# Mutating a minibinder against a DUF4174 protein

The target is a DUF4174 domain-containing protein from Sphingomonadaceae.

Target sequence: MRPTTTPQTIAALLLTACAFATTAQATPQTIATMRDHRRIILIAAPQANDTQAAAQTAILSHWKKQADERDISVITITGLTVTGAADKAEALRHRYQLKPDSFQVLLIGKDGHVAIRSAHPITAENLQSAIDAMPMRQAGLS

Starting binder sequence: NSDEDEEEAFALALAVIAGDEDDPEFMLSLLKAFSQSKNEDIKDAAKALLKAYEGGLRSKKDWINVFKELKKKHPERASLYDKLIKALQ

The two are predicted to dock like this:
Amino acid sequence: MRPTTTPQTIAALLLTACAFATTAQATPQTIATMRDHRRIILIAAPQANDTQAAAQTAILSHWKKQADERDISVITITGLTVTGAADKAEALRHRYQLKPDSFQVLLIGKDGHVAIRSAHPITAENLQSAIDAMPMRQAGLS
Amino acid sequence: NSDEDEEEAFALALAVIAGDEDDPEFMLSLLKAFSQSKNEDIKDAAKALLKAYEGGLRSKKDWINVFKELKKKHPERASLYDKLIKALQ
Repeated sequence: MRPTTTPQTIAALLLTACAFATTAQATPQTIATMRDHRRIILIAAPQANDTQAAAQTAILSHWKKQADERDISVITITGLTVTGAADKAEALRHRYQLKPDSFQVLLIGKDGHVAIRSAHPITAENLQSAIDAMPMRQAGLS
Repeated sequence: NSDEDEEEAFALALAVIAGDEDDPEFMLSLLKAFSQSKNEDIKDAAKALLKAYEGGLRSKKDWINVFKELKKKHPERASLYDKLIKALQ
């Protein structure tokens, strides 16, 4: 049975919970606090209806179990809006040298290094291959 | 080429999501994003799928048939429709 929650639906629920209800445990974390605990897929697009971002989101939604097993956090920047992290859009774009007018997607390891930087959606196969080649993954540390 | 990149993104998205009826809100959001494309061929193909999806034609086979009918009506766009049909097979 597939999960029925989309990345957009999940992001909307998290933002609503942080803004209006305290039943959620916390505001989203910064990327800095994810270091050594989470791998990050950072999706950057100029606007919410970006077609490349939509394709990347579709890939990740159908790969959710495998992403969860690999400790992946998905962070999306569209315009000035950030979902999945507490960081501000301008700070993330500066830190990762992200173009404001085009799509980019990054895979960031638990060690903070950018393992993939792509102007096109990354397939689930390529994500899996890149992550499973990482030293922590091969050593069984996850 | 931005147009070719968007065609590949559309084909990839359809290959992943075709036949998934578990999340209609996500499906509609995805098809709406492509239906606002500046590429007229992609925009029109996505609008046709959106109409079909809202009308209950939601299977992989249904979508292949949408593109086969579009190809008959607009043979000048056959390259895109063949790519999308291939992605759905």

All structures and outcomes here are computed predictions, and none has been checked by experiment.

## Mutant 1

The starting binder is the first incumbent, or best design so far. Its Val16, in helix 1, rests against target Ile59 and His62. Does mutating valine 16 to glutamate strengthen or weaken the predicted complex?

Prediction: It strengthens it greatly, and this mutant becomes the incumbent. Glu16 keeps the Ile59 contact, reaches target Thr123 and hydrogen-bonds to His62 through its own backbone. Binder Ala9 and Leu12 also gain contact with target Pro121. Glutamate probably suits this site by laying its carbon stem against Ile59 while carrying an acidic tip into more polar surroundings.

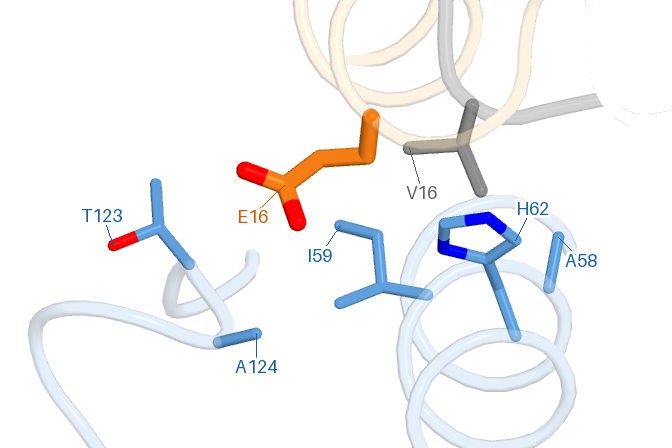
Valine 16 to glutamate near target Ile59, His62 and Thr123, with the old side chain gray, the new one orange and target residues blue. Here and below, any dashes link polar atoms that lie close in one sampled model; the discussion ignores those that don't recur across predictions.

## Mutant 2

Binder Phe34, in helix 2, lies against target Thr51 and Ala55. Is phenylalanine 34 to glutamine predicted to be beneficial, detrimental or neutral?

Prediction: Strongly detrimental. Gln34 hydrogen-bonds to Thr51 and the backbone of target Asn49, but leaves Ala55. The binder shifts and loses its contacts with target Pro121. The new hydrogen bonds seem a poor exchange for the ring's broad nonpolar surface.

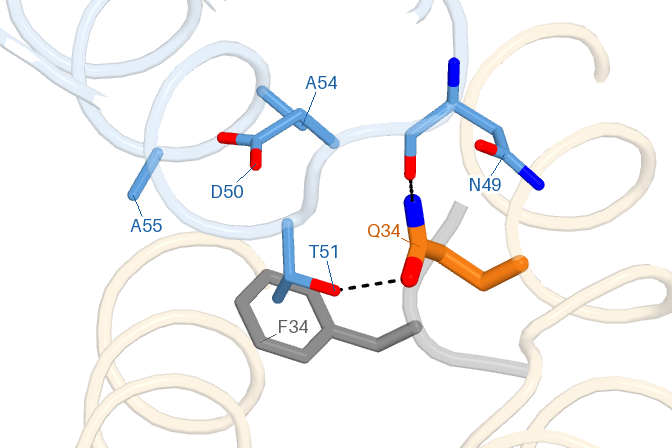
Phenylalanine 34 to glutamine, with target Asn49, Thr51 and Ala55.

## Mutant 3

Binder Ala9 touches target Gln52 and Pro121, while binder Leu30 covers target Ala54, Ala55 and Ala58. Which is expected to bind more tightly, the incumbent or a mutant combining alanine 9 to glycine with leucine 30 to glutamate?

Prediction: The incumbent, by far. The mutant cannot be placed reliably on the target. Glycine may loosen helix 1, and glutamate would bring a charge onto a patch of methyl groups, but their effects cannot be separated.

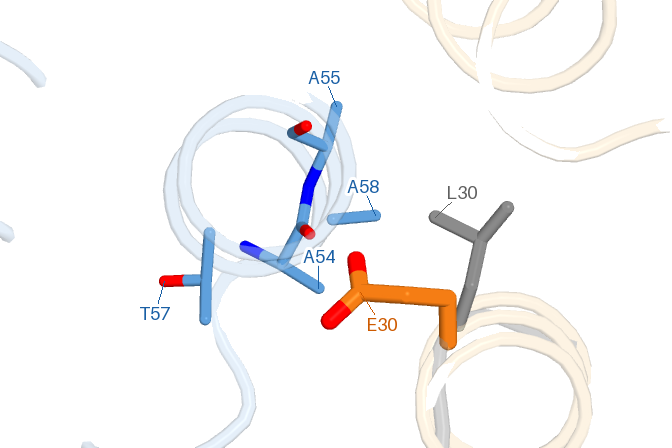
Leucine 30 to glutamate, overlaid on the earlier pose beside target Ala54, Ala55 and Ala58.

## Mutant 4

Binder Ala33, in helix 2, only grazes target Asn49, Thr51 and Ala54. True or false: alanine 33 to methionine raises predicted affinity.

Prediction: False; it stays about level, and the incumbent is kept. Met33 settles against target Ala54 and Thr57, but the binder shifts, and its Glu16 and Ile17 lose target Thr123 and His62, respectively. The gains and losses may cancel.

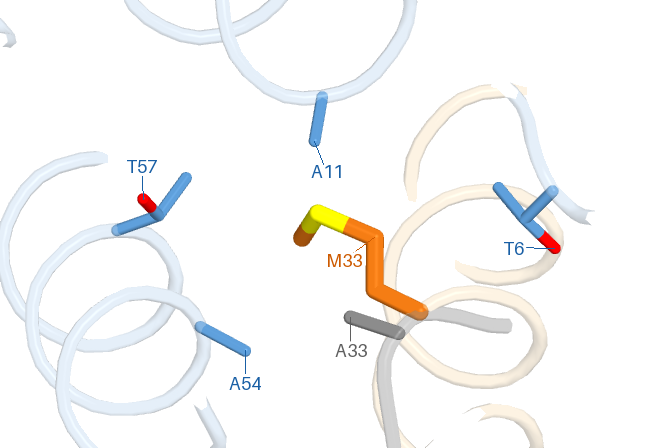
Alanine 33 to methionine, overlaid in the mutant's pose with target Ala54 and Thr57.

## Mutant 5

Binder Gln36, also in helix 2, just brushes target Asn49. Is glutamine 36 to histidine likely to strengthen predicted binding?

Prediction: No, it is probably neutral, so the incumbent stays. His36 has no lasting contact with the target, which suggests that this peripheral position contributes little.

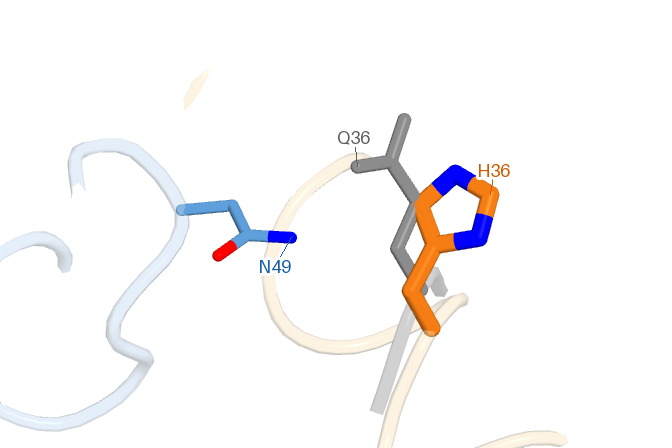
Glutamine 36 to histidine, with target Asn49.

## Mutant 6

Binder Ile17 sits against target Ala58 and His62, and Asp20, in the following binder loop, touches and hydrogen-bonds to His62. Does isoleucine 17 to glutamate, together with aspartate 20 to tyrosine, strengthen or weaken the modelled complex?

Prediction: It weakens it greatly. Glu17 adds hydrogen bonds to target Ser61 and His62, while Tyr20 touches His62 without one. The binder shifts, pulling its Leu12 off target Ile59 and Pro121. Burying a charge or losing the aspartate's bond could be responsible.

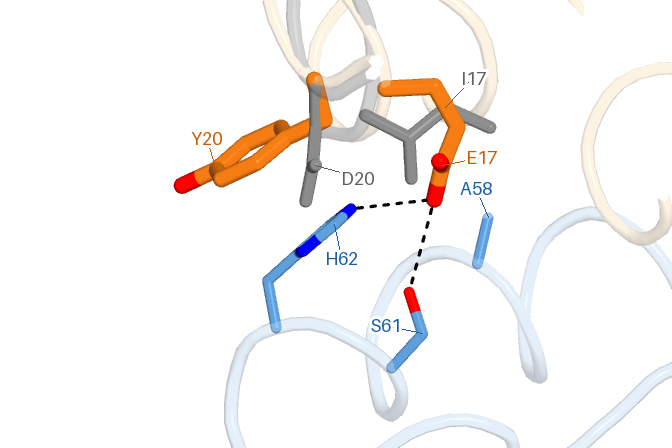
Isoleucine 17 to glutamate and aspartate 20 to tyrosine, overlaid in the mutant's pose with target Ala58, Ser61 and His62.

## Mutant 7

Binder Ile17, at the end of helix 1, again starts out against target Ala58 and His62. Choose a predicted label for isoleucine 17 to threonine alone: beneficial, detrimental or neutral.

Prediction: Detrimental, and severely so. Thr17 reaches only Ala58. Threonine branches like isoleucine but carries a hydroxyl, so the likely problem is polarity where the target offers a methyl group.

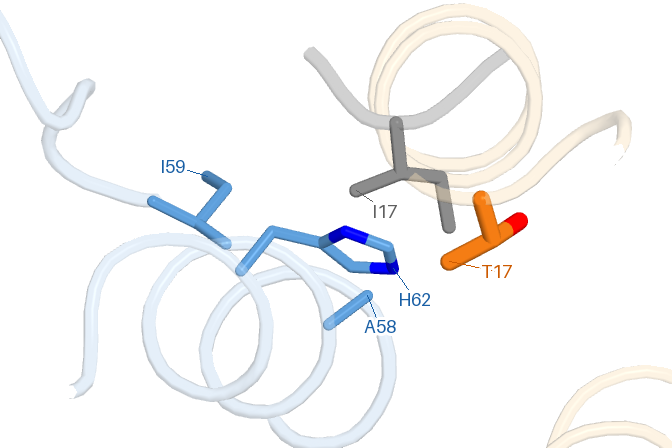
Isoleucine 17 to threonine, with target Ala58, Ile59 and His62.

## Mutant 8

Binder Leu30 covers target Ala54, Ala55 and Ala58, and binder Phe34 meets target Thr51 and Ala55. Compare the incumbent with a mutant carrying leucine 30 to arginine and phenylalanine 34 to isoleucine: which has the tighter predicted binding?

Prediction: The incumbent, by a wide margin. No dependable binding arrangement emerges for the mutant. A long, charged arginine seems ill suited to the alanine patch, though losing the ring could matter as much.

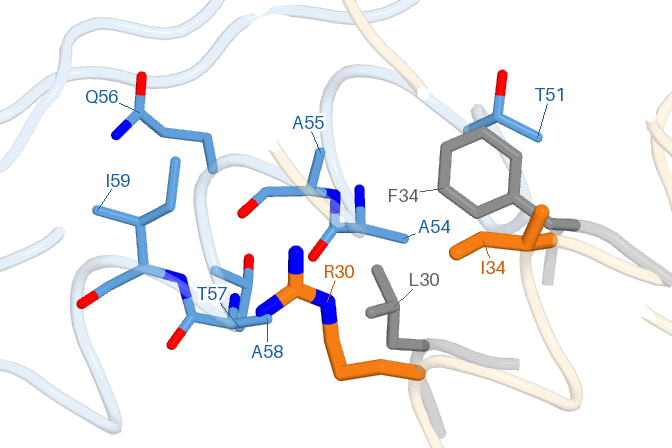
Leucine 30 to arginine and phenylalanine 34 to isoleucine, overlaid on the earlier pose beside target Thr51, Ala54, Ala55 and Ala58.

## Mutant 9

Binder Leu12, in helix 1, contacts target Ile59, Pro121 and Thr123, while binder Ala18, in a loop, has no regular partner. True or false: leucine 12 to methionine plus alanine 18 to glycine boosts computed affinity.

Prediction: True, it goes up, and both mutations pass into the new incumbent. Met12 keeps the same partners, Gly18 grazes target His62, and binder Asp22 now touches and hydrogen-bonds to that histidine. Flexible methionine may fit better, or glycine may free the loop to approach His62; neither is tested alone.

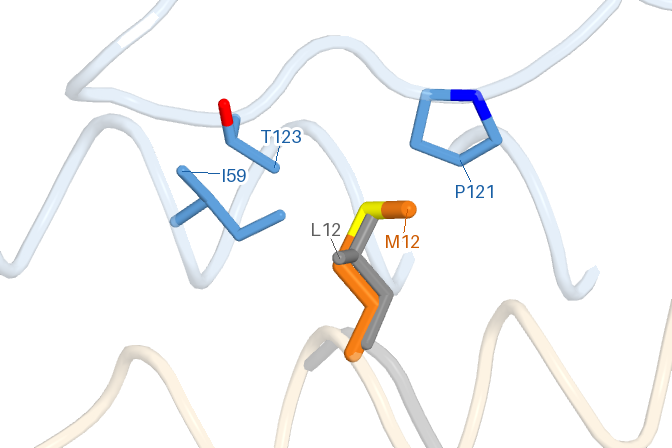
Leucine 12 to methionine, with target Ile59, Pro121 and Thr123.

## Mutant 10

Binder Leu80, in helix 5, makes no sustained contact with the target. Is leucine 80 to phenylalanine likely to improve predicted binding?

Prediction: No, it probably weakens it greatly. Phe80 also stays clear of the target, yet the binder shifts. Its Glu6 loses a hydrogen bond to target Thr51, and its Glu16 loses target Thr123 and a hydrogen bond to the backbone of target Ala124. The larger ring may disturb the binder's own packing.

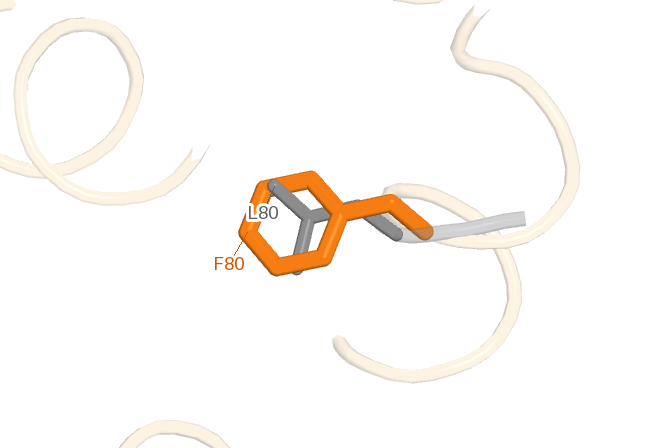
Leucine 80 to phenylalanine, overlaid in the mutant's pose, with no target residue near enough to draw.

## Mutant 11

The ring of binder Phe34 spans target Thr51 and Ala55. Does phenylalanine 34 to leucine strengthen or weaken the predicted complex?

Prediction: It weakens it. Leu34 holds Thr51 but misses Ala55, and binder Glu16 and Asp22 lose their hydrogen bonds to target His62. Nonpolar character alone seems insufficient here; the ring's size and shape probably count too.

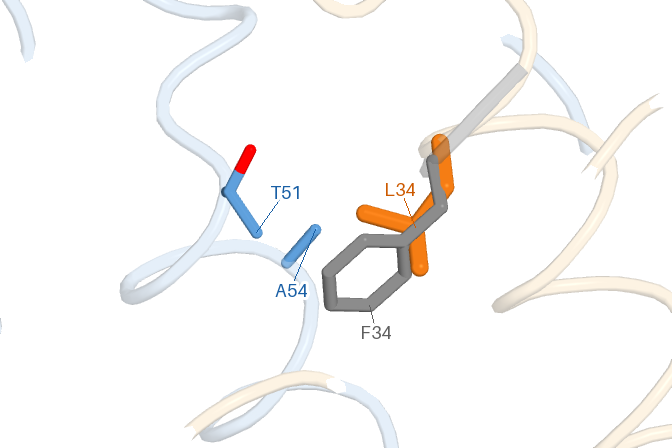
Phenylalanine 34 to leucine, overlaid in the mutant's pose with target Thr51 and Ala54.

## Mutant 12

Binder Glu16 touches target Ile59 and Thr123 and hydrogen-bonds to target His62 and Ala124, while binder Phe34 rests on target Thr51 and Ala55. Would you expect glutamate 16 to lysine with phenylalanine 34 to methionine to be beneficial, detrimental or neutral?

Prediction: Highly detrimental. The mutant finds no convincing position on the target. It reverses a charge at one end of the interface and removes a ring at the other, and either could do the damage.

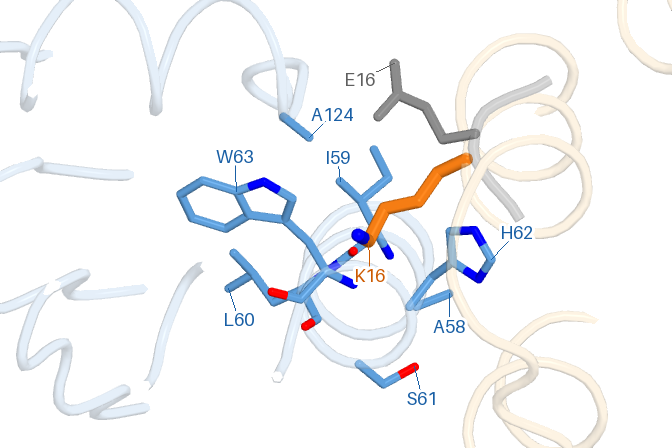
Glutamate 16 to lysine, overlaid on the earlier pose beside target Ile59, His62 and Ala124.

## Mutant 13

Binder Glu16 lies on target Ile59 and Thr123, bonding to target His62 through its backbone and to the backbone of target Ala124. Which is predicted to bind more tightly, the incumbent or the glutamate 16 to methionine mutant?

Prediction: The incumbent, by a long way. Met16 keeps Ile59 and the backbone bond to His62, but loses Thr123 and Ala124. Since methionine has similar reach, the missing carboxylate, a good acceptor for a backbone NH, is the likely cause.

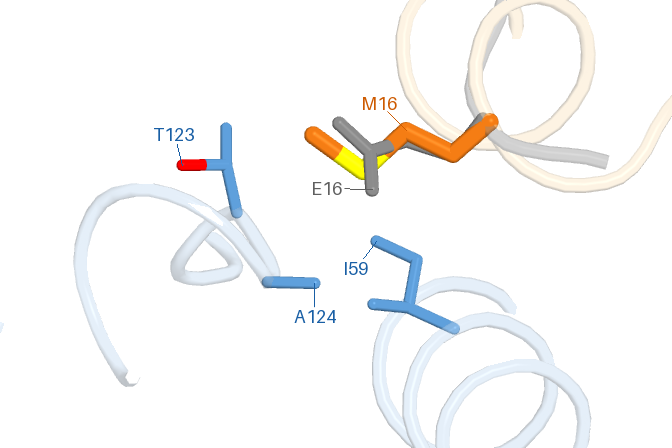
Glutamate 16 to methionine, overlaid in the mutant's pose with target Ile59, Thr123 and Ala124.

## Mutant 14

Binder Glu16 bridges the target's Ile59 and His62 on one side and its Thr123 and Ala124 on the other. True or false: glutamate 16 to arginine increases modelled affinity.

Prediction: False; it falls sharply, and the mutant's placement is too uncertain to assign contacts. Arginine's bulky, positive tip donates hydrogen bonds, whereas this site appears to want an acceptor.

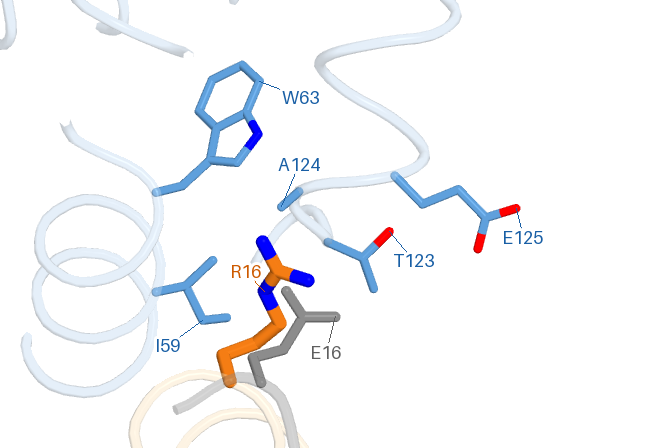
Glutamate 16 to arginine, overlaid on the earlier pose beside target Ile59, Thr123 and Ala124.

## Mutant 15

Binder Asp5, early in helix 1, leans on target His120. Is aspartate 5 to glutamate likely to tighten predicted binding?

Prediction: No, it probably weakens it. Glu5 still touches His120, although binder Asp22 no longer lies against target His62. The contacts offer no clear explanation for the cost of this conservative mutation.

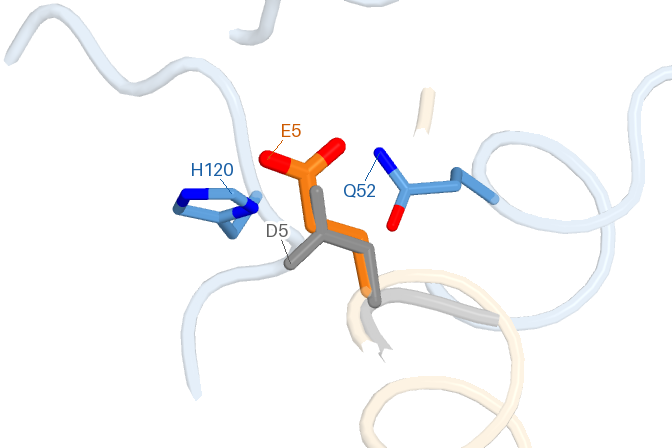
Aspartate 5 to glutamate, with target Gln52 and His120.

## Mutant 16

Binder Phe26, in helix 2, contacts target Thr57 and Ser61. Does phenylalanine 26 to alanine strengthen or weaken the computed complex?

Prediction: It strengthens it, making this mutant the incumbent. Ala26 meets target His62, binder Asp23 takes over from Asp22 in hydrogen-bonding to that histidine, and binder Ala13 gains target Ile59. Removing a bulky ring from beside small polar residues may let the binder seat more snugly.

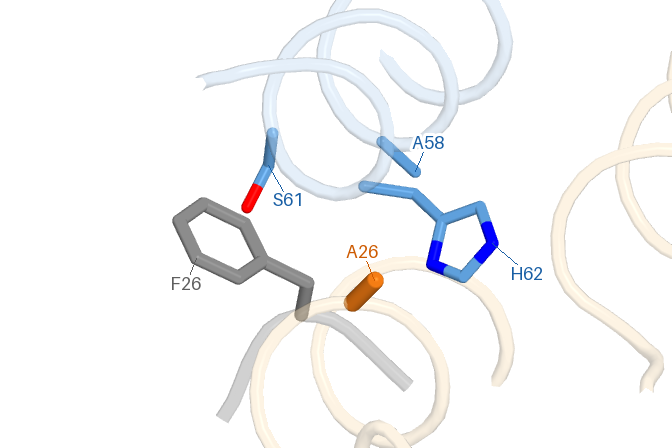
Phenylalanine 26 to alanine, overlaid in the mutant's pose with target Ala58, Ser61 and His62.

## Mutant 17

Binder Ala13, in helix 1, faces target Ala55 and Ile59. Is the predicted effect of alanine 13 to isoleucine beneficial, detrimental or neutral?

Prediction: Very detrimental. Ile13 adds target Ala58 to its partners, but binder Ala9 loses target Gln52 and Pro121, and binder Glu16 loses its backbone bond to target His62. The branched side chain probably acts as a wedge where the helices need to lie close.

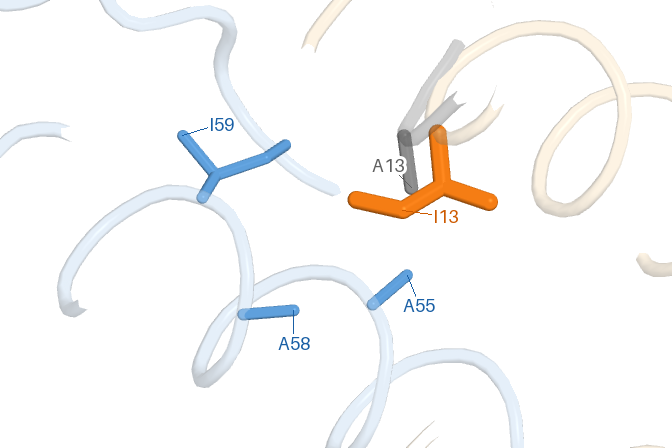
Alanine 13 to isoleucine, with target Ala55, Ala58 and Ile59.

## Mutant 18

Binder Glu6 touches and hydrogen-bonds to target Thr51, and binder Ile17 meets target Ala58 and His62. Which should bind more tightly in the model, the incumbent or a mutant with glutamate 6 to aspartate and isoleucine 17 to valine?

Prediction: Neither; they look equivalent, and the incumbent remains. Asp6 keeps only the hydrogen bond, and Val17 keeps only Ala58. Valine misses His62 just as threonine does, which suggests that staying nonpolar matters more here than reaching the histidine.

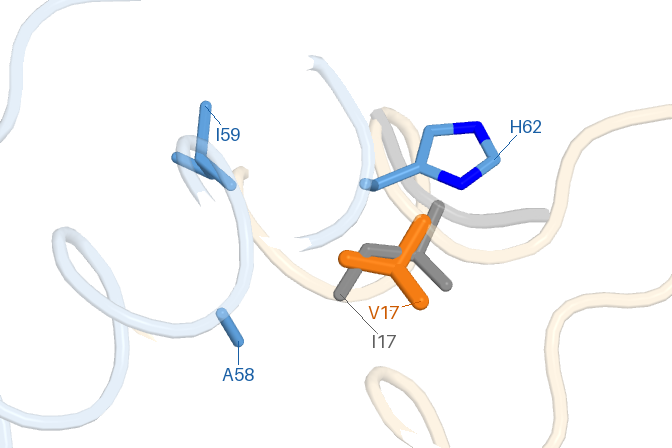
Isoleucine 17 to valine, with target Ala58, Ile59 and His62.

## The best design

Mutant 16 is the overall best, with a confidently modelled interface and far better predicted binding than the start. It carries valine 16 to glutamate, leucine 12 to methionine, alanine 18 to glycine and phenylalanine 26 to alanine.

Final binder sequence: NSDEDEEEAFAMALAEIGGDEDDPEAMLSLLKAFSQSKNEDIKDAAKALLKAYEGGLRSKKDWINVFKELKKKHPERASLYDKLIKALQ

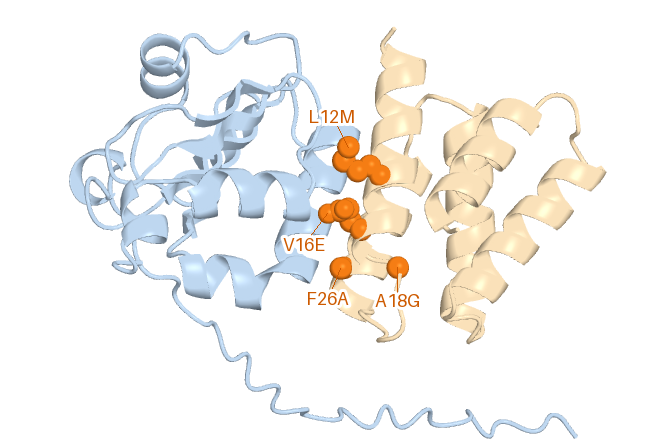
The whole final complex, with the target pale blue, the binder pale orange and side chains that differ from the start as orange spheres.

## What this target wants

The predictions favor a binder that lays two helices along the target's stretch from Thr51 to His62, with helix 1 also reaching His120 through Ala124.

Across the middle, they favor closely fitted nonpolar side chains: methionine or leucine at binder position 12 against target Ile59 and Pro121, isoleucine or perhaps valine at 17 against target Ala58, leucine at 30 over the target's alanines, and phenylalanine at 34 across target Thr51 and Ala55. Alanine is preferred at binder positions 13 and 26.

Around the edges, they favor acids, above all binder Glu16 beside target Thr123 and Ala124. Binder Asp5 meets target His120, an acid at position 6 bonds to target Thr51, and a loop aspartate engages target His62.

The predictions discourage replacing the binder's Glu16 with a basic or nonpolar residue, giving up its Phe34 ring, making position 17 polar, or adding bulk at 13 or 80. A charge at 30 is also suspect, though tested only alongside other mutations. New hydrogen bonds or contacts appear to be worth little when they unseat the rest of the interface.